Side-chain swaps in a minibinder against the phytoplasmal effector causing phyllody 1

The target is phytoplasmal effector causing phyllody 1, from Candidatus Phytoplasma aurantifolia.

Target sequence: MTPYQSQLIFLLLKITALKPPKSLLDKDKETKDQEINNLKQVDKRDNKDKIKQLQDELEEIVEQISDINSQICKLEAYQKYYQEILNDSENYKSILEERCEKDKKEYQNSILSELNSLYEIASAEG

Starting binder: MSEFERIFEKIKKIMPELAKDVLKNWPKAHKKALKKAKNSDATSMEVIDLTFGMAVAMIPNGRYDSV

Structure prediction before any mutation:
């Protein structure tokens, strides 16, 4: 396996690995939003300090979600870069061309198909 | 077995250095995942998936870029 194939597989795994922490943060955000709304409806004045605490916690959650989305964007840019190298790079072709390029592409596609299946299953889970 | 665990078994075969790095990071990632799960209603499987994600995230993005 070439360094470019290894890096591409790793980047795809990293993108997939960000889904569980983001899903948990999305749940936490929704829970905090609901709790804040409930406290405001019951007695906004008596719950002022608790509402402020929850709003501060909510801001931290939103920042962590934004950070994860930024990491995904950066990883997708890296993934696109390495994919373009693998598809059209003279260096990639020169390294692997003597090794039955068709067999290498089939192996690569099989690995990417498995990682894509992980993305689809994670999206449908729940 | 979670889908992440199934993929990890395949990673152990095709990219053993990545599997080693994930396992090296696992104890610290597991502690972090349990702490996060304490603040949420996470299932045991969600904790495993979270641990896996954190262990992978600890690996630098360019780790396998060269040679």
């Amino acid at each position: 396996m070439t360094p470019y194939q290894s890096q591409l597989i790793f980047l795809l795994l990293k993108i997939t690995a960000l889904k569980p922490p983001k899903s948990l943060l999305d749940k936490d955000k929704e829970t905090k939003d609901q709790e804040i709304n409930n406290l405001k409806q019951v007695d906004k004045r008596d719950n002022k300090d608790k509402i402020k605490q929850l709003q501060d916690e909510l801001e931290e959650i939103v920042e962590q979600i934004s950070d994860i989305n930024s990491q995904i964007c950066k990883l997708e840019a890296y993934q696109k870069y390495y994919q373009e190298i693998l598809n059209d790079s003279e260096n990639y072709k020169s390294i692997l061309e003597e090794r039955c390029e068709k067999d290498k592409k089939e192996y690569q596609n099989s690995i990417l198909s498995e990682l894509n299946s992980l993305y689809e299953i994670a999206s449908a889970e729940g | 077995m979670s889908e992440f665990e199934r993929i990890f078994e395949k990673i152990k075969k095709i990219m053993p250095e990545l599997a080693k790095d994930v396992l090296k990071n696992w104890p610290k990632a597991h502690k972090k995942a349990l702490k996060k799960a304490k603040n949420s209603d996470a299932t045991s499987m969600e904790v495993i998936d979270l641990t896996f994600g954190m262990a992978v995230a600890m690996i630098p993005n360019g780790r396998y870029d060269s040679v």

All structures and binding changes described here are computed predictions, and none was observed in an experiment.

1. The first variant was I59W. In the starting design, the binder's Ile59 sat in a loop, packed against target Phe10 and made a backbone hydrogen bond to target Lys14. Relative to that design, the swap was predicted to be very detrimental to binding. No reliable bound arrangement emerged. An indole is much larger than isoleucine, and it may have crowded Phe10 and displaced the backbone from its hydrogen bond.

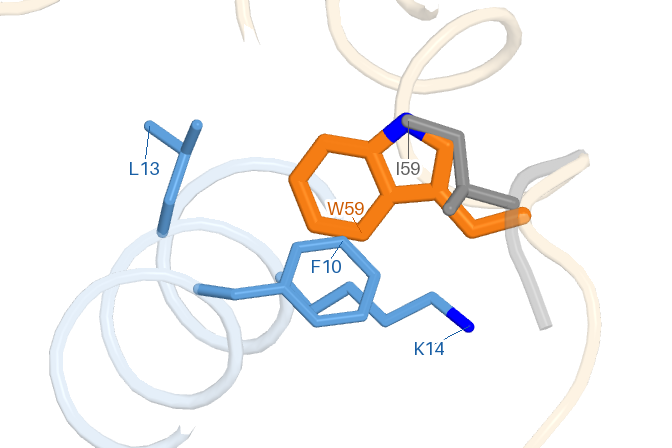
I59W near target Phe10, Leu13 and Lys14, with the old side chain gray, the new one orange and target residues blue. Throughout, dashed lines are the polar contacts of just the one model drawn; the text counts only contacts that most of the models share.

2. Next came L18Y/L50M/A57M/Y64F. Binder Leu18, in helix 2, lay against target Phe10 and Leu13. In helix 3, Leu50 met target Pro21 and Ala57 grazed target Lys14. Loop residue Tyr64 rested on target Ser6 and Phe10, its backbone hydrogen-bonded to Gln7. Versus the running best, this variant was predicted to bind far more weakly. Its placement was uncertain, and the four swaps could not be separated, though a bulky, polar tyrosine in Leu18's greasy site was one suspect.

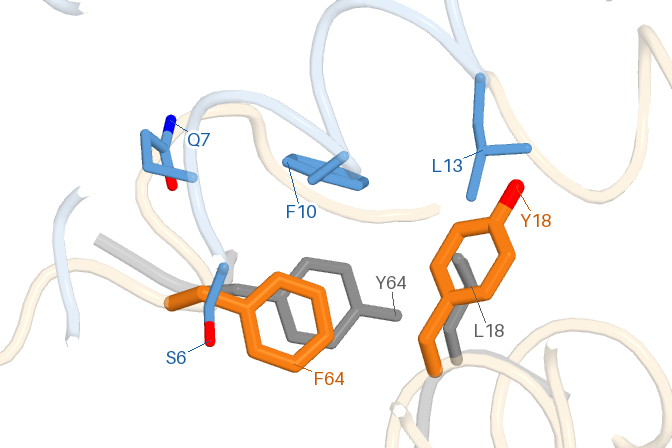
Y64F and L18Y with target Ser6, Gln7, Phe10 and Leu13.

3. A42I changed a binder loop alanine that only brushed target Leu24. Upon this swap, the modelled complex formed about as readily. Isoleucine also only brushed Leu24, while packing against that residue passed from binder Ser40 to Lys36. The extra hydrophobic bulk apparently found little to bury, and the starting design was kept.

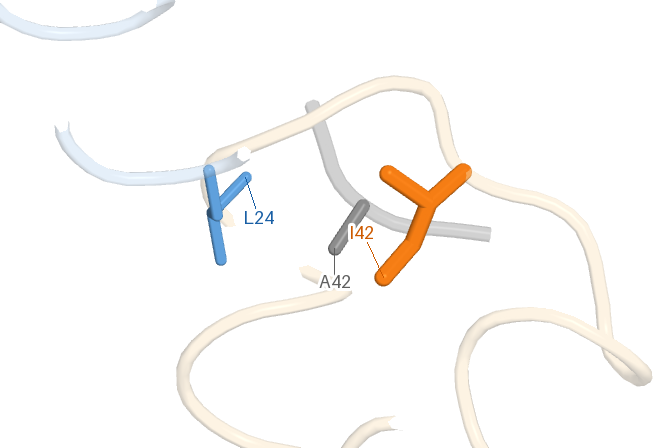
A42I beside target Leu24.

4. G53R/Y64L replaced the binder's helix 3 glycine, which lay just within reach of target Ala17, and the tyrosine that covered target Ser6 and Phe10. Against the running best, the variant lost heavily on predicted affinity. The model could not place it with confidence. Arginine may have been too long and too charged for the space facing Ala17, or leucine may have covered Phe10 less well than a flat ring.

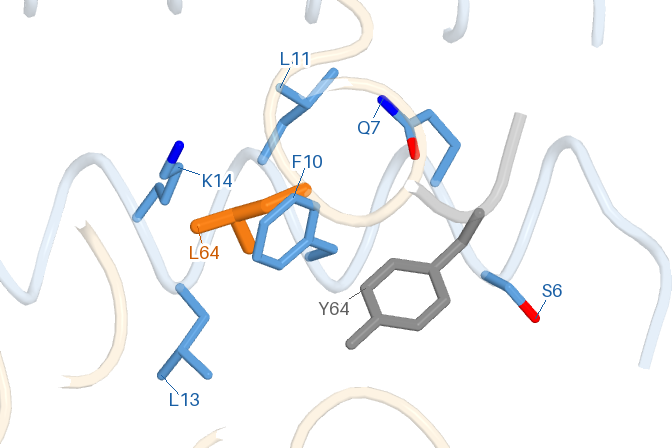
Y64L, overlaid on the earlier pose, with target Ser6, Gln7, Phe10, Leu11, Leu13 and Lys14.

5. M15V/K36E/S40L/I59V touched four contact residues of the binder. Met15 packed from a loop onto target Ser6 and Ile9, Lys36 hydrogen-bonded to target Gln64, Ser40 met target Leu24 and hydrogen-bonded to Asp28, and Ile59 leaned on target Phe10. What the set did, basically, was reduce predicted binding. There was no trustworthy complex to inspect. Shortening two hydrophobic side chains, reversing a charge and removing a hydroxyl could each have contributed.

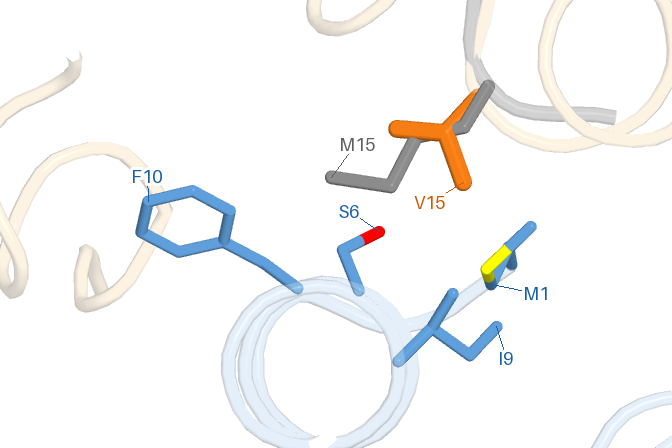
M15V, overlaid on the earlier pose, with target Met1, Ser6, Ile9 and Phe10.

6. M15A changed only the binder methionine that reached target Ser6 and Ile9. With alanine in place, predicted binding fell, and the binder had no well-defined position on the target. This single swap suggested that the long, flexible side chain was doing useful packing that a methyl group could not supply. The valine in the previous variant may have fallen short in the same way.

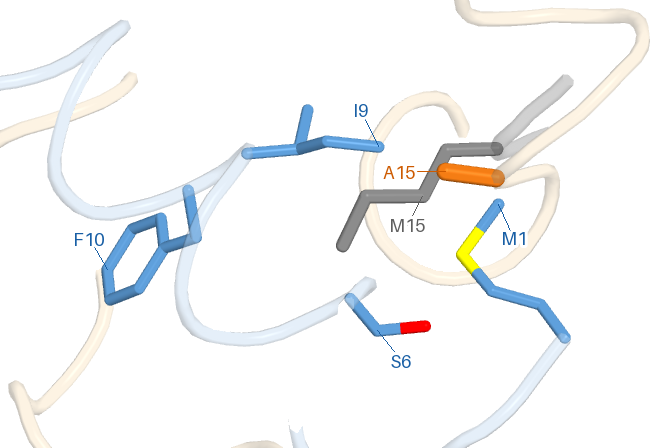
M15A with target Met1, Ser6, Ile9 and Phe10.

7. E46I replaced a glutamate in binder helix 3 that formed a salt bridge with target Lys27. Relative to the running best, it was likely neutral for binding in the model, so it was not kept. Isoleucine made no lasting target contact. Binder Leu50 gained target Pro20, while binder Val56 lost target Ala17. The salt bridge seemed dispensable, perhaps because an exposed ion pair gains little over having both charges in water.

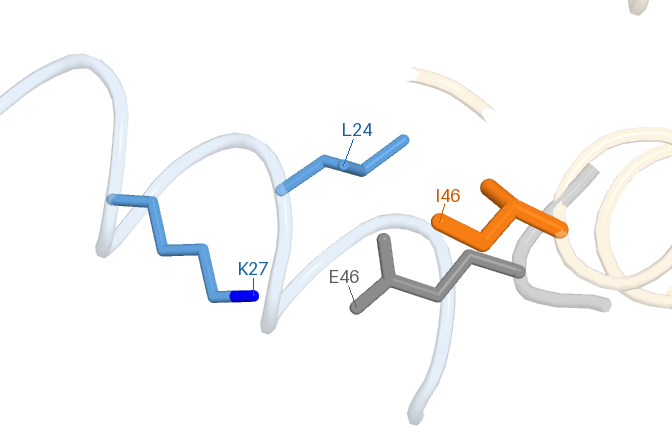
E46I near target Leu24 and Lys27.

8. F4M/S66H altered both ends of the binder. Phe4, in helix 1, packed on target Thr16 and Pro20, and Ser66, in the tail, skimmed target Pro3. Compared with the running best, this variant was predicted to bind tighter, and it became the new running best. Met4 lay against target Thr16 and Ala17, and His66 now packed properly on Pro3. A flexible methionine may have followed the helix surface better, and flat rings often sit well on proline, but neither swap was tested alone.

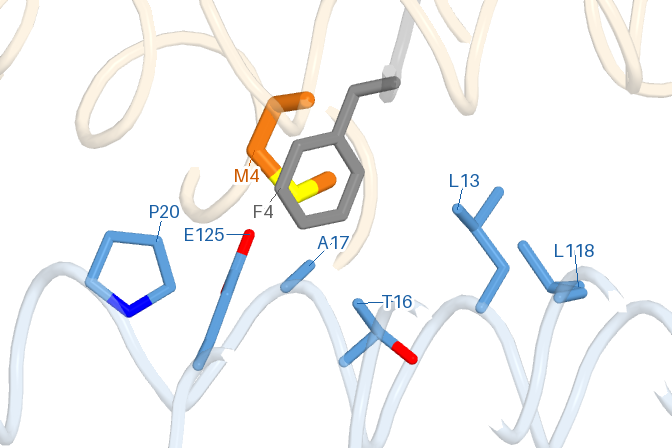
F4M with target Leu13, Thr16, Ala17, Pro20, Leu118 and Glu125.

9. In I7V/L50P, the binder's helix 1 Ile7 had been packing on target Leu118 and Ile121, and Leu50 on target Pro21. Upon these swaps, the predicted complex formed much less readily. The binder shifted, leaving Val7 on target Leu13 and Pro50 on target Pro20 and Leu24. Its Met4 lost Ala17, Glu46 lost Lys27 and Tyr64 lost its packing on Gln7. Proline lacks the amide hydrogen a helix needs and may have distorted helix 3, although the shorter valine could also have mattered.

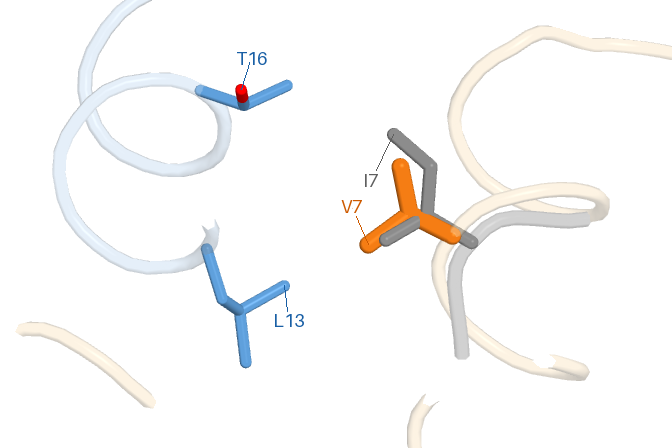
I7V with target Leu13 and Thr16, the old binder overlaid on the new pose.

10. H30K swapped a histidine in binder helix 2 that had no consistent contact with the target. Against the running best, the variant won on predicted affinity and was carried forward. Lysine made no consistent contact either, so the interface did not explain the gain. Lysine generally favors helices more than histidine does, which might have steadied the binder's own fold.

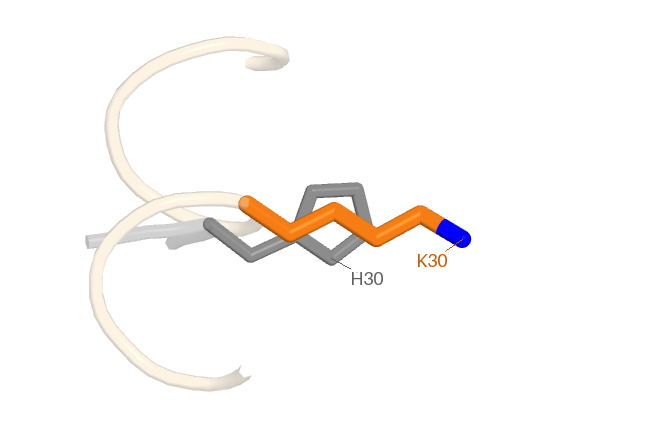
H30K, with no target residue close enough to be drawn.

11. L18M changed only the binder leucine lying on target Phe10 and Leu13. What it did, in the prediction, was sharply reduce binding. Methionine still reached both residues, and binder Phe52 picked up target Leu13, while binder Lys36 lost its hydrogen bond to target Gln64. Those changes hardly explained so large a drop. The site may depend on leucine's particular branched shape, with hydrophobicity alone being insufficient.

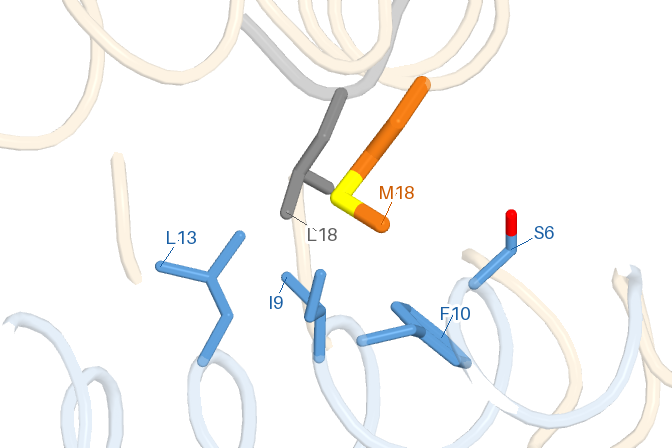
L18M with target Ser6, Ile9, Phe10 and Leu13.

12. L18V/F52K paired a swap of the same leucine with one at binder Phe52, a helix 3 residue then only grazing target Ala17. With both in place, predicted binding fell steeply. Val18 lost target Phe10 and scarcely reached Leu13, and Lys52 had no stable target partner. Binder helix 1 gained contacts with target Ile9, Thr16 and Lys19, but Tyr64 lost target Ser6 and Asp65 lost its hydrogen bond to target Tyr82. Valine was probably too short, and a charge in place of Phe52 may have disturbed the binder's own packing.

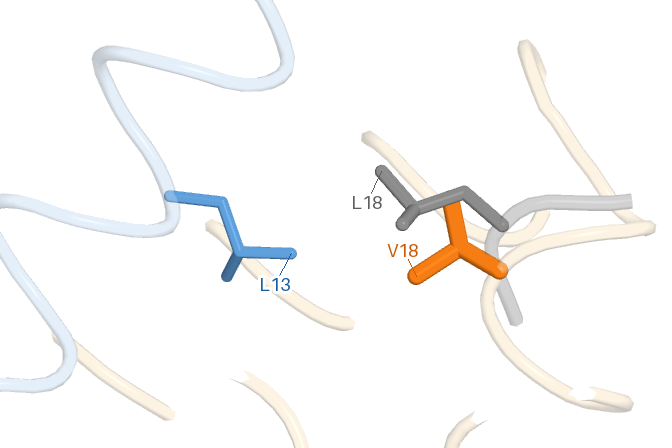
L18V with target Leu13, the old binder overlaid on the new pose.

13. E46Q/A57P changed two residues in binder helix 3, the glutamate paired with target Lys27 and the alanine at the fringe of target Lys14. Relative to the running best, the pair was predicted to be severely detrimental to binding. No dependable pose was found. Since E46I had given up the salt bridge at no clear cost, the likelier culprit was proline, which could have deformed the helix just before the Ile59 loop.

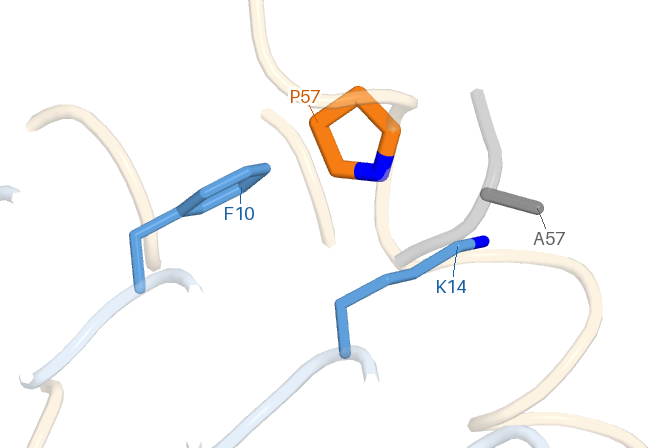
A57P near target Phe10 and Lys14.

14. I14Y replaced a binder helix 1 isoleucine that sat between target Ile9 and Glu114. Versus the running best, this variant was expected to bind much more weakly. The tyrosine left both partners for target Tyr107 and Ile111. Binder Ile7 gained target Leu115, and Met4 lost target Thr16. The ring was probably too large for the original spot and pushed helix 1 out of position, at a cost the new contacts did not repay.

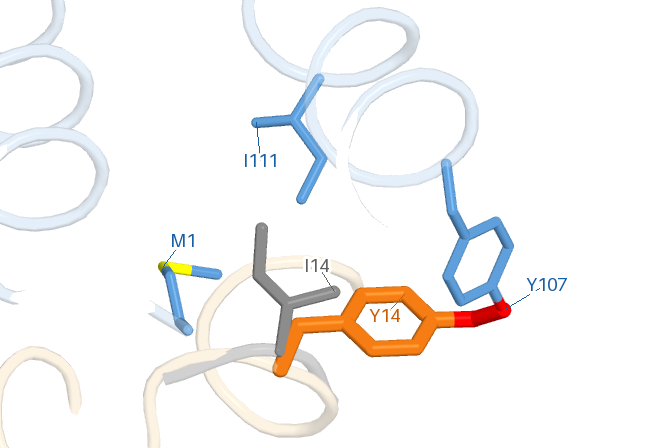
I14Y with target Met1, Tyr107 and Ile111, the old binder overlaid on the new pose.

15. In K20A/W26Y/A57L/D65S, binder Lys20 and Trp26 of helix 2 had no regular target contacts, Ala57 grazed target Lys14, and Asp65 hydrogen-bonded to target Tyr82. Upon these swaps, the modelled complex formed more readily, making this the running best. Ala20 and Tyr26 stayed off the interface, Leu57 packed on target Ala17 and Leu18, and Ser65's backbone hydrogen-bonded to target Gln7. Binder Leu50 gained target Pro20, while binder Lys36, Ser40 and Tyr64 lost target Gln64, Leu24 and Ser6, respectively. Leucine covering a hydrophobic patch beyond alanine's reach was a plausible reason, but no swap was isolated.

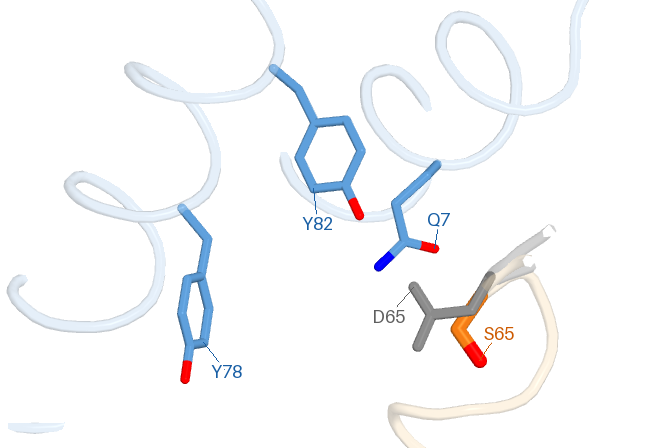
D65S with target Gln7, Tyr78 and Tyr82.

16. H66Y changed the binder's tail histidine, which by then lay on target Pro3 and Tyr4. Against the running best, the variant roughly tied on predicted affinity, and histidine stayed. Tyrosine held on to Pro3 but not Tyr4. Either flat ring seemed able to cover the proline, with no evident benefit from the larger one.

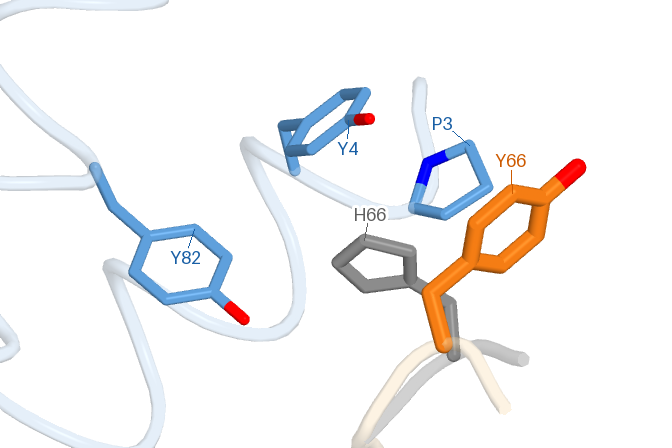
H66Y with target Pro3, Tyr4 and Tyr82.

17. L18F/L57P replaced two binder leucines, Leu18 on target Phe10 and Leu13, and Leu57 on target Ala17 and Leu18. What this did, basically, was cut predicted binding drastically. The model settled on no convincing complex. Either swap could have been responsible, as phenylalanine may have overfilled a shape-sensitive site, and proline both shortened the side chain and risked breaking helix 3.

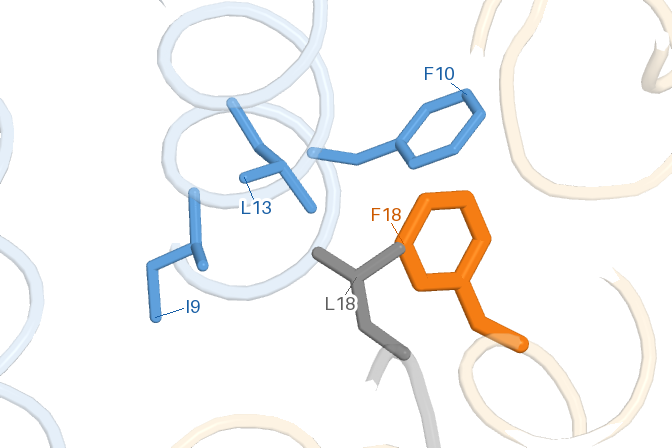
L18F with target Ile9, Phe10 and Leu13.

18. M4L/N39Y/L57K/S65Y changed binder Met4 on target Ala17, Asn39 at the edge of target Asp28, Leu57 on target Ala17 and Leu18, and Ser65, whose backbone bonded to target Gln7. With these in place, predicted binding dropped a long way. Leu4 packed on target Thr16, Tyr39 found no steady partner, Lys57 merely brushed target Lys14, and Tyr65 lay on target Gln7 and Tyr78. Binder Leu50 lost Pro20, and His66 lost Pro3. Trading hydrophobic packing at position 57 for a like charge near Lys14 was one likely cost among four simultaneous changes.

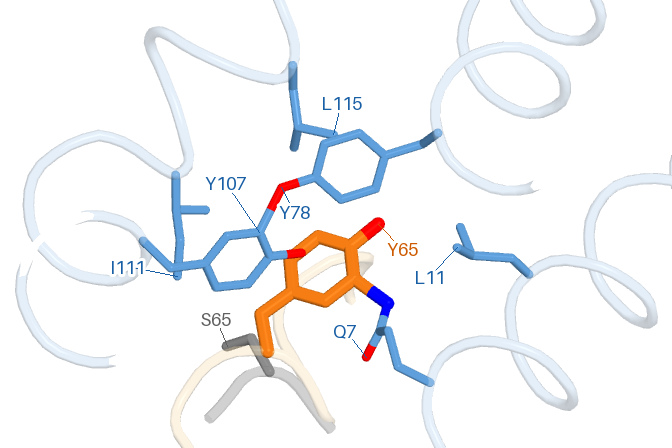
S65Y with target Gln7, Leu11, Tyr78, Tyr107, Ile111 and Leu115, the old binder overlaid on the new pose.

The best design overall was variant 15, carrying F4M/K20A/W26Y/H30K/A57L/D65S/S66H. It was predicted to bind far better than the starting design, with a confidently modelled interface.

Final binder: MSEMERIFEKIKKIMPELAADVLKNYPKAKKKALKKAKNSDATSMEVIDLTFGMAVLMIPNGRYSHV

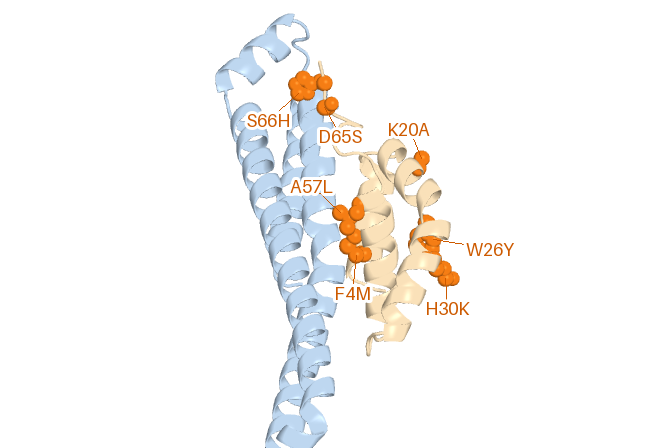
The final complex, with the target pale blue, the binder pale orange and side chains that differ from the start as orange spheres.

The predictions favored a binder that lays closely fitted hydrophobic side chains along the target's Ile9, Phe10, Leu13, Ala17 and Pro20. Single swaps gave the firmest support for leucine at binder position 18, isoleucine at 14 and 59, and a long side chain such as methionine at 15. The best design also used Met4, Val56 and Leu57 around target Ala17, Leu50 on target Pro20, Pro21 and Leu24, Ile7 on target Leu118 and Ile121, and Tyr64 on target Phe10, though their individual contributions were not established.

Polar contacts to target Gln7 and Lys14 accompanied that packing, partly through the binder's backbone. The edges were more forgiving in the model: position 66 accepted histidine or tyrosine on target Pro3, position 42 tolerated isoleucine, and the salt bridge to target Lys27 was optional. Away from the interface, lysine was preferred to histidine at 30.

The predictions argued against large aromatics at binder positions 14 and 59, trimming Met15, and any of the tested replacements for binder Leu18. On the weaker evidence of combined swaps, they also disfavored proline in helix 3 and positive charges at 52, 53 or 57, near the target's hydrophobic face.